The target is a ribosome hibernation promoting factor from Planctomycetota, possibly a single domain of it: MRIDVVGLKFELTDAIREYAESKSEKLTRYFDRTQMITIRLSERTKRAGEFDVEIVTDVEKHENFVSTASGDDLYLTIDSAVNKMSRQLTDFKEKLKLSSHHPDAPR

The binder is a nanobody (VHH) of 124 residues, which starts as: EVQLVESGGGLVQPGGSLRLSCAASGFTFEYYAMSWVRQAPGKGLEWVAVISEDGGKTDYVDSVKGRFTISRDNAKKSLYLQMNSLRAEDTAVYYCARNSPRDPFLRGGRYGVRGQGTLVTVSS

Predicted complex (target, then binder):
């Protein structure tokens, strides 16, 4: 499992990288099929102090999950994107549990 | 919404003192380095001082070293500038500015977010 933080025309400080990695660590524990999490950070070119965050989560034998968020506080924007991804992974895990459970199944 | 509101400016005689305050809201203040910048009449913005997120590192433009002290209170979401031994050349509108998370301690950095300013006039 890897978490990769990428700045798109955006120089990352250690503080930004550590924050993004720390907030995303819970995503690695939700689902054992998760292979890689990529967090992309950018600042809007026409509006300094406005940020976009995209998270892509690669899951084994499934198309990637994507969440996005925007805002004027980079750290709150990271939180929002992580929370959106958390909901997607949780929902998918619940669907897998329901599909494997059948009360009337023979044996 | 990100907001910065400066106060504490006024008219003071040379050699006098003023303390500027900046109230911050709408963002996680404690995660950003903060600066004071100023604009003298007819001139561009000049960086004055910067303070790190936790207050542990500061830097100043040479013309104010030993006279000005930048500080912050993260619990109160507030930034301060103590100005002592004021001179006529310190006359300016002073702005509180949030440093870019990309360049958190850059002297004279890019300031996409700043307040409306408070006027300091040093005159006899």
């Amino acid at each position: 499992m890897r978490i990769d933080v990428v700045g798109l025309k955006f120089e990352l400080t250690d503080a930004i990288r550590e924050y993004a990695e720390s907030k995303s660590e819970k995503l690695t524990r939700y689902f054992d099929r998760t292979q890689m999490i990529t967090i992309r950070l950018s600042e809007r070119t026409k509006r300094a102090g406005e940020f976009d965050v995209e998270i892509v989560t690669d899951v084994e034998k499934h198309e990637n999950f994507v969440s996005t968020a925007s805002g004027d506080d980079l750290y709150l924007t990271i939180d929002s994107a992580v929370n959106k991804m958390s909901r997607q992974l949780t929902d998918f895990k619940e669907k897998l549990k329901l599909s494997s459970h059948h009360p009337d199944a023979p044996r | 919404e990100v907001q910065l509101v400066e106060s504490g400016g006024g008219l003071v005689q040379p050699g006098g003192s003023l303390r500027l305050s900046c109230a911050a809201s709408g963002f996680t203040f404690e995660y950003y380095a903060m600066s004071w910048v100023r604009q003298a009449p007819g001139k561009g913005l000049e960086w004055v001082a910067v303070i790190s997120e936790d207050g542990g590192k500061t830097d100043y433009v040479d013309s104010v070293k030993g006279r000005f002290t930048i500080s912050r209170d993260n619990a109160k979401k507030s930034l301060y500038l103590q100005m002592n031994s004021l001179r006529a050349e310190d006359t300016a509108v002073y702005y509180c500015a949030r440093n870019s998370p990309r360049d958190p301690f850059l002297r004279g950095g890019r300031y996409g977010v700043r307040g409306q300013g408070t006027l300091v006039t040093v005159s006899s």

The site combines the target's helix residues I16, Y19 and L74 to L76, strand residues L41 to E43 and F51, and loops around F10 to T13, T45 to G49, and the acidic pair D72 and D73. Numbering runs sequentially along each chain, without an antibody scheme. The structures, like every effect on binding described here, are computed rather than measured.

In the starting nanobody, CDR1 residues F27, T28 and Y32 gather around target D73, while framework residue V2 rests against target D72. CDR3 stretches from that same aspartate to the target loop around F10. Each trial is compared with the parent sequence, meaning the best design up to that point.

Trial 1 makes the replacement R98S in CDR3. Its predicted effect on binding, judged against the parent sequence, is a large reduction. R98 hydrogen bonds to the backbone of target D72, and with serine the nanobody has no reliable placement on the target. Serine is probably too short to span the gap.

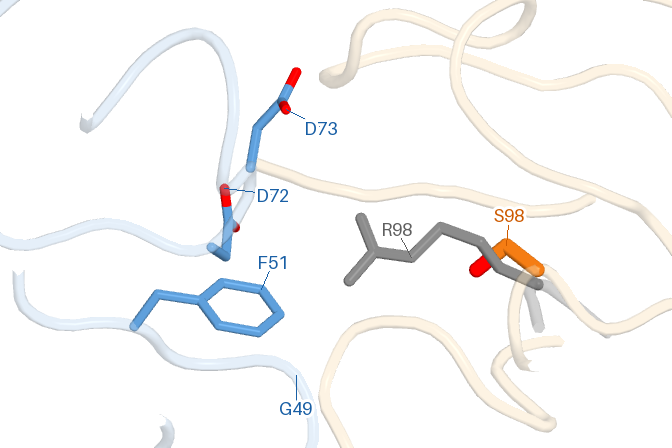
R98S laid onto the parent pose near target G49, F51, D72 and D73, with the old side chain gray, the new one orange and target residues blue. Here and below, any dashes link polar atoms that lie close in one sampled model; the text counts only contacts that most of the models share.

Trial 2 introduces P101N, a major setback for predicted binding. P101 lies against target F51 and L74, and the variant's pose is uncertain. A polar amide likely suits these hydrophobic neighbors poorly, and the loop also loses proline's stiffness.

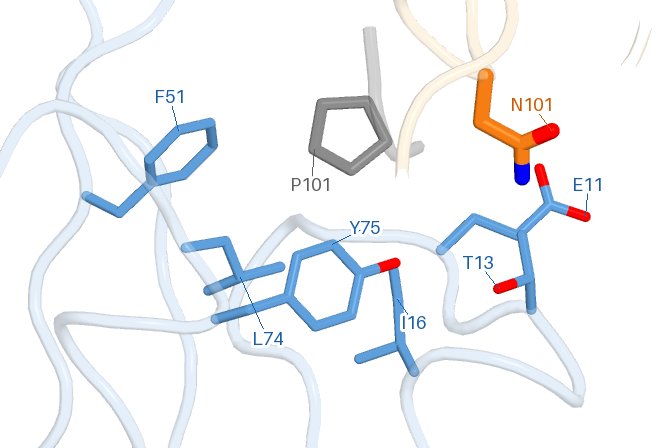
P101N overlaid on the parent pose, with target I16, F51 and L74.

Trial 3 pairs R102G with D103R, and the predicted strength of binding grows. Glycine gives up R102's salt bridge to target E43, its hydrogen bond to the K9 backbone and its packing against F10, and only brushes target E11, T13 and I16. Next door, D103 puts a negative charge near target E11, whereas R103 grazes it with a positive one. Binder R98 also gains a hydrogen bond to the backbone of target G49, while binder P104 leaves target T13.

Relief of charge repulsion is a plausible explanation, but neither replacement is tested alone. Both carry forward into the new parent sequence.

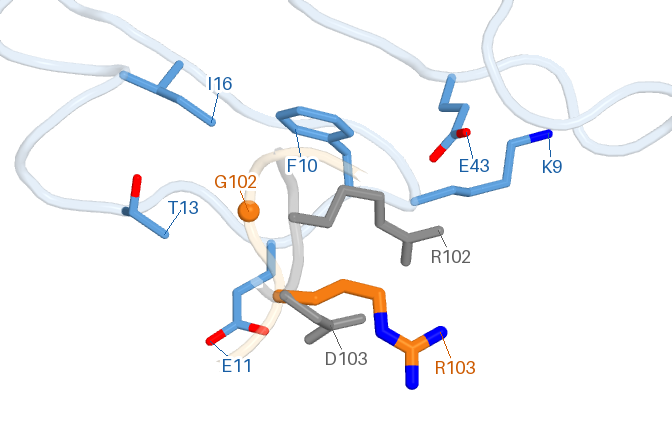
R102G and D103R with target K9, F10, E11 and E43.

Trial 4 combines P101E and G102H. The computed effect on binding is a large reduction. In the parent sequence, P101 nestles against target F10, F51 and L74, where a carboxylate would be costly to bury. The variant has no dependable pose, however, and the histidine may share the blame.

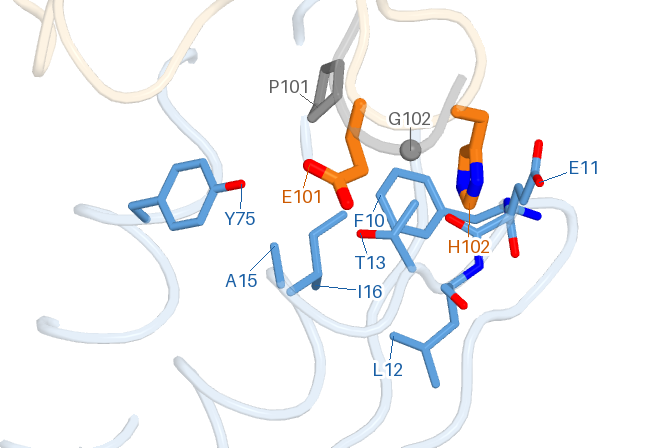
P101E and G102H laid onto the parent pose, near target F10, E11, T13 and I16.

In trial 5, R98V is a severe setback for modelled binding. R98 now reaches the backbones of both target G49 and D72. Valine's short hydrocarbon side chain can make neither hydrogen bond, which may be why no convincing complex emerges.

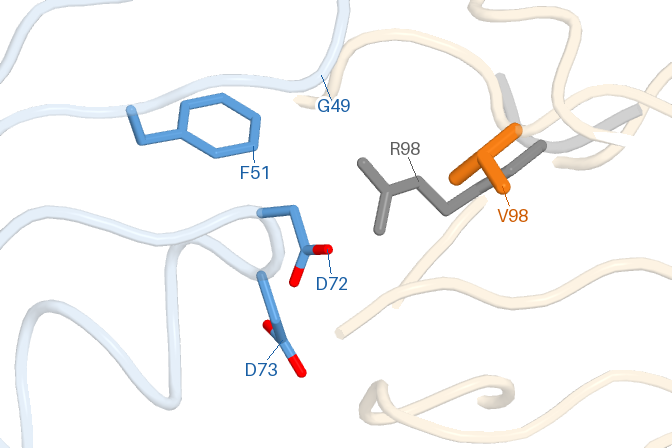
R98V beside target G49, F51, D72 and D73.

Trial 6 brings together Y32F in CDR1 and R110N in CDR3, and the expected strength of binding shrinks sharply. Y32 packs against target D73 and Y75 and hydrogen bonds to D73 and the L74 backbone, while binder R110 leans on target A48. The variant cannot be placed reliably. Phenylalanine keeps the ring but lacks the hydroxyl, a likely cost that cannot be separated from that of R110N.

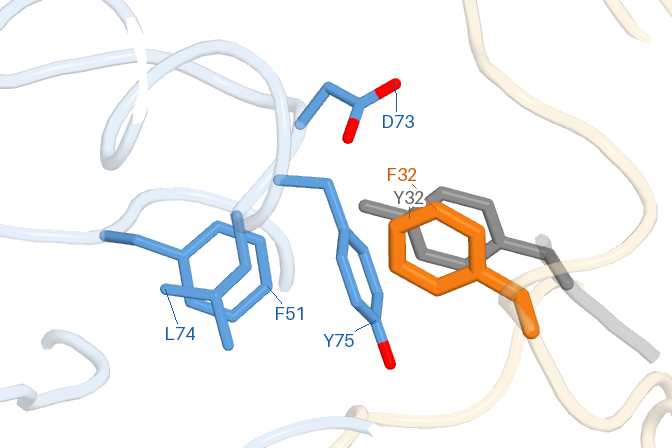
Y32F with target F51, D73, L74 and Y75.

Trial 7 makes the CDR1 replacement Y31W. Its predicted effect on binding is a large reduction. Y31 sits against the target's helical tyrosines Y19 and Y75, and with tryptophan the pose becomes uncertain. The double ring may be too bulky for this spot.

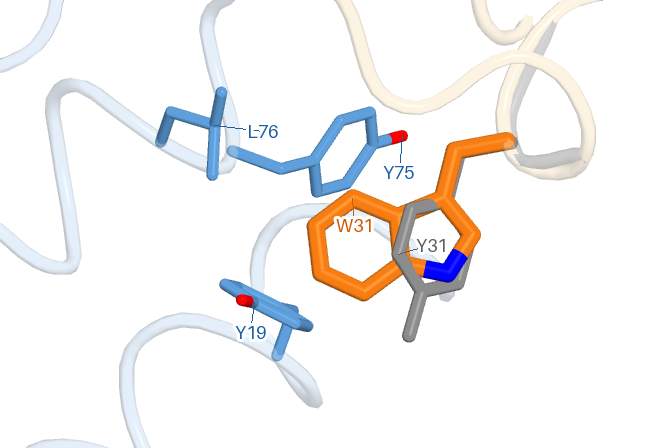
Y31W overlaid on the parent pose, with target Y19, Y75 and L76.

Introduced in trial 8, P101W is a major setback for predicted binding. Proline's contacts with target F10, F51 and L74 give way to a complex too uncertain to interpret. Hydrophobicity alone seems insufficient here, and proline's compact shape or its hold on the backbone probably matters too.

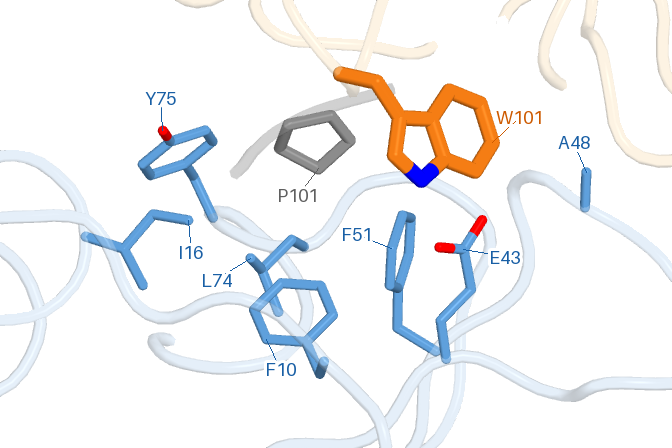
P101W laid onto the parent pose among target F10, I16, F51 and L74.

For the R110L variant of trial 9, the computed strength of binding shrinks. R110 rests on target A48, but leucine finds no lasting contact. Arginine's length and polar tip may be what let it reach this target loop.

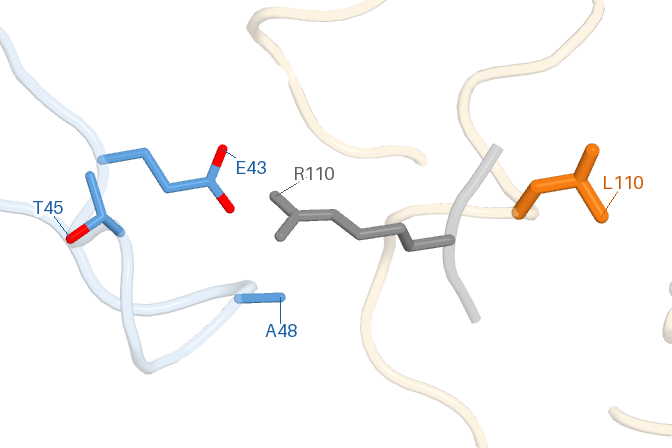
R110L near target E43, T45 and A48.

Trial 10 combines Y32N and R98Y. Their modelled effect on binding is a large reduction. Asparagine removes the ring that lies against target D73 and Y75, and tyrosine replaces the arginine that bonds to the backbones of target G49 and D72. Either loss could explain why the variant has no trustworthy pose.

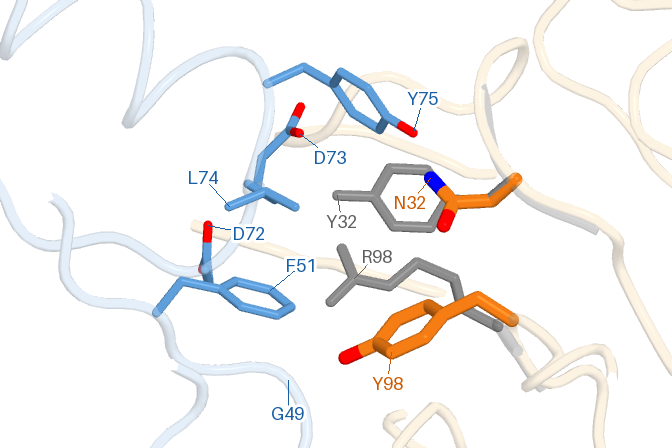
Y32N and R98Y overlaid on the parent pose, with target G49, D72, D73 and Y75.

Trial 11 introduces R98H with R103N, a severe setback for expected binding. R103 only skims target E11, whereas R98 bonds to target G49 and D72, and the variant's own contacts are unresolved. Given the earlier single replacements of R98, histidine's shorter reach is the stronger suspect, though this pair cannot prove it.

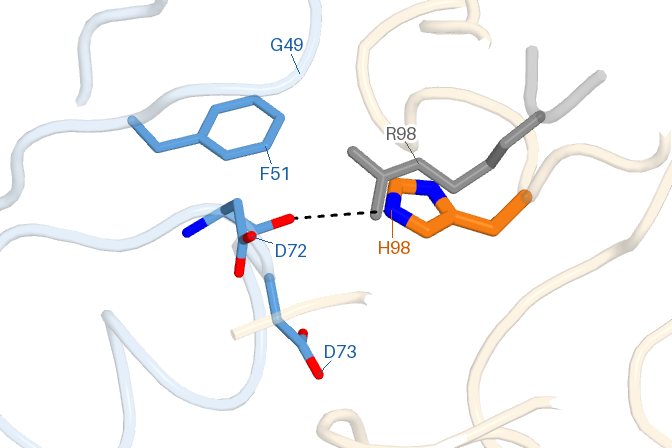
R98H with target G49, F51, D72 and D73.

With R98K and V113T in trial 12, the predicted strength of binding falls steeply. Binder V113, in CDR3, makes only glancing contact with target G49, and the double variant has no clear pose. Lysine keeps the charge at position 98 but lacks the branched guanidinium group suited to bridging target G49 and D72. Geometry may therefore count for more than charge, although V113T could contribute.

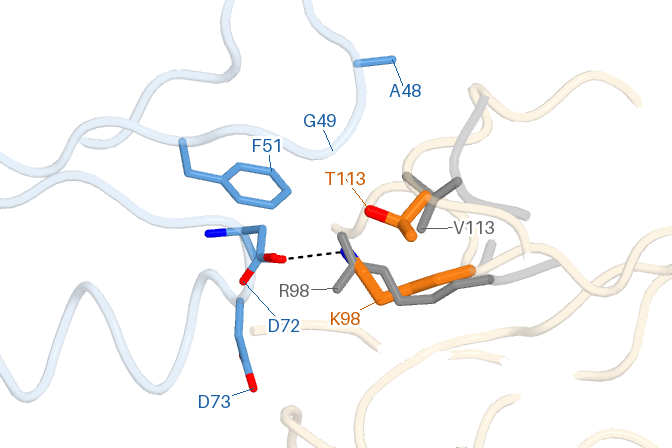
R98K and V113T beside target A48, G49 and D72.

Trial 13 makes the replacement Y31M. Its predicted effect on binding, judged against the parent sequence, is an improvement. Methionine meets the same target residues as tyrosine, Y19 and Y75, so the contacts alone don't explain the gain. A slim, flexible side chain may fit against those rings more easily, which agrees with the tryptophan result. M31 joins G102 and R103 in the parent sequence.

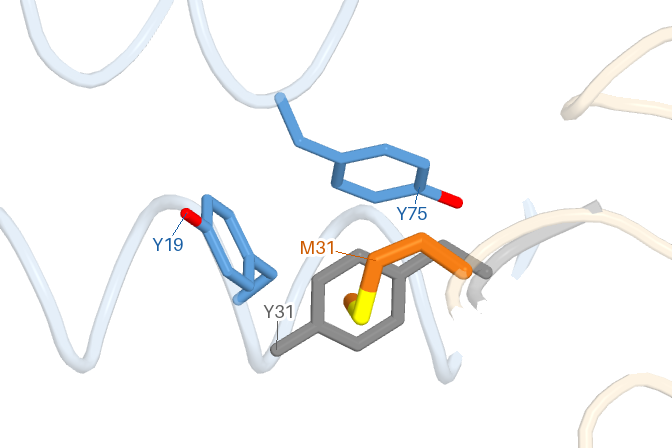
Y31M with target Y19 and Y75.

Introduced together in trial 14, F27K and R98S are a major setback for computed binding. In the parent sequence, F27 lies against target D73 and R98 bonds to the backbone of target D72, while the variant cannot be positioned with confidence. R98S is very damaging alone in trial 1, so little can be concluded about F27K.

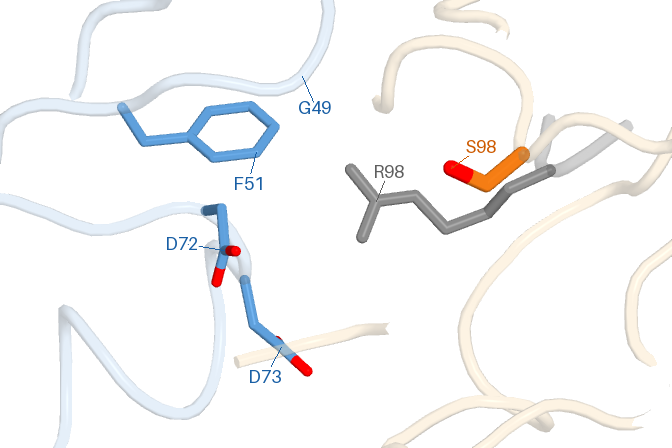
R98S near target G49, F51, D72 and D73.

For the G102P variant of trial 15, the modelled strength of binding shrinks greatly. Where glycine brushes target E11, T13 and I16, proline packs against target F10, and binder S100 gains a hydrogen bond to target E43. These added contacts don't account for the loss. A second proline directly after P101 may strain the loop.

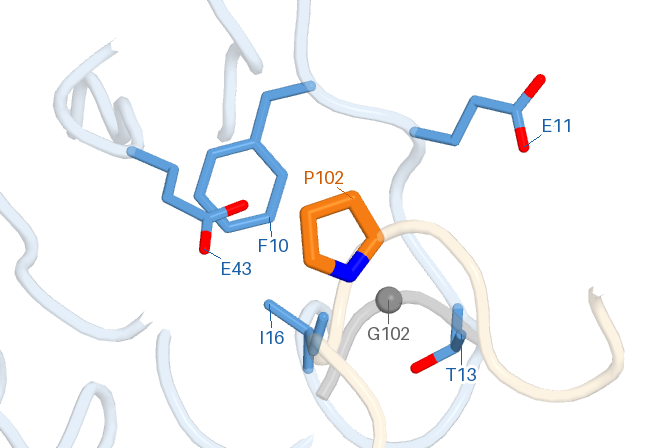
G102P with target F10, E11, T13, I16 and E43.

Trial 16 makes the replacement Y32M, whose expected effect on binding is a large reduction. Methionine has neither the ring that meets target D73 and Y75 nor a hydroxyl to bond with D73 and the L74 backbone, and no reliable pose results. The same replacement helps at position 31, where tyrosine only provides packing, so the polar contacts are probably what set position 32 apart.

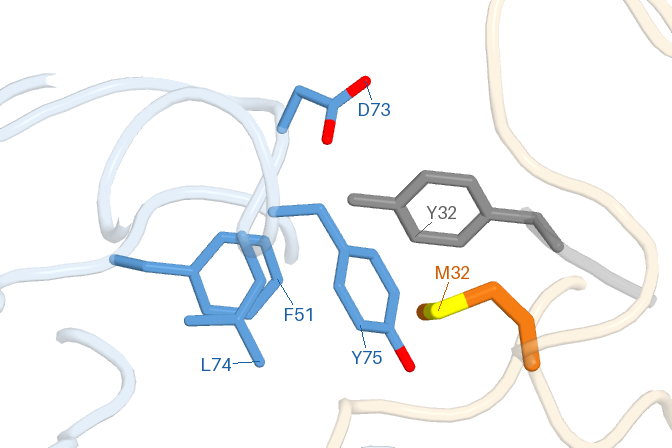
Y32M beside target F51, D73, L74 and Y75.

Introduced in trial 17, G102F is an improvement for predicted binding. In place of glycine's faint contacts, the phenyl ring settles among target F10, L12, I16, L41, S42, E43, F51 and L74, a largely hydrophobic pocket where loop, helix and strand meet. Binder S100 also gains a hydrogen bond to target E43. Because that bond appears with G102P as well, filling the pocket is the likelier source of the gain. F102 enters the parent sequence.

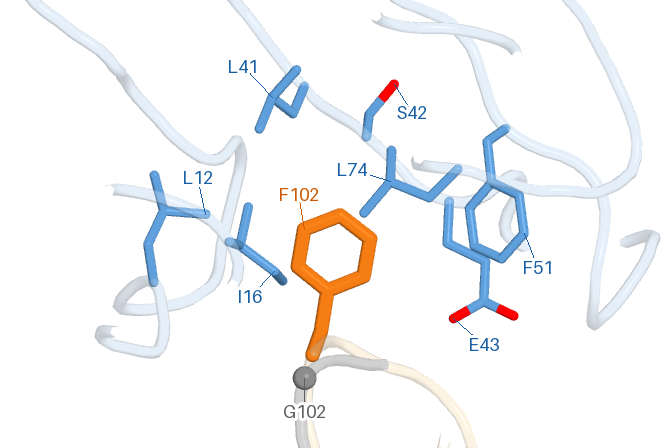
G102F among target L12, I16, L41, S42, E43, F51 and L74.

For the F102H variant of trial 18, the computed strength of binding shrinks. Histidine touches target F10 and E11 and hydrogen bonds to E43, but it gives up most of the pocket, and binder S100 loses its own bond to that glutamate. The polar ring seems to prefer the rim, leaving the hydrophobic interior unfilled. The parent sequence keeps F102.

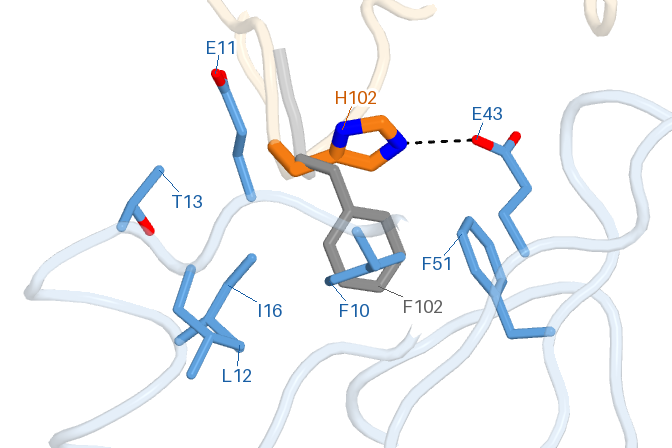
F102H with target F10, E11, I16, E43 and F51.

The best design overall comes from trial 17. It differs from the start by Y31M, R102F and D103R, and its predicted binding is far better, with a confidently modelled interface. Its sequence is: EVQLVESGGGLVQPGGSLRLSCAASGFTFEMYAMSWVRQAPGKGLEWVAVISEDGGKTDYVDSVKGRFTISRDNAKKSLYLQMNSLRAEDTAVYYCARNSPFRPFLRGGRYGVRGQGTLVTVSS

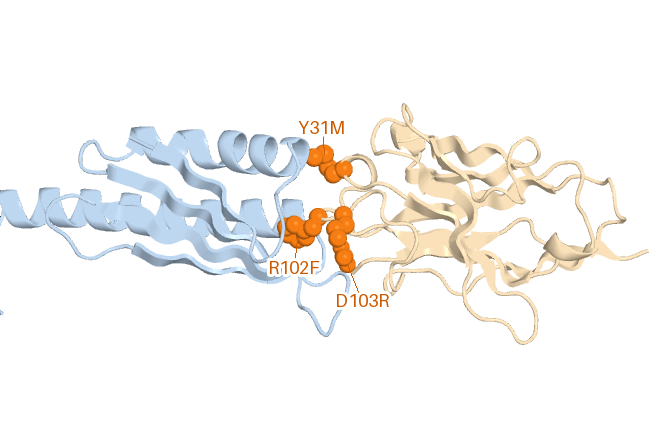
The whole final complex, with the target pale blue, the binder pale orange and the side chains that differ from the start as orange spheres.

Against this target, the predictions favor a binder that makes precise hydrogen bonds around the target's D72 and D73. Binder T28 and Y32 bond to target D73, with V2 and F27 packing alongside, and binder R98 spans the backbones of target G49 and D72. Keep tyrosine at 32 and arginine at 98, since every variant that replaces either fares far worse.

Beside that polar anchor, they favor hydrophobic side chains of the right shape: flexible methionine at 31 against target Y19 and Y75, compact proline at 101 against target F51 and L74, and phenylalanine at 102 in the pocket lined by target L12, I16 and L41. At the edges, arginine does better than leucine at 110, where it finally bonds to the backbone of target T45. Arginine also appears to suit 103, near target F10 and E11, though it is never tested alone. The choices to avoid are tryptophan at 31 or 101, a polar residue at 101, proline or histidine at 102, and probably a negative charge beside target E11.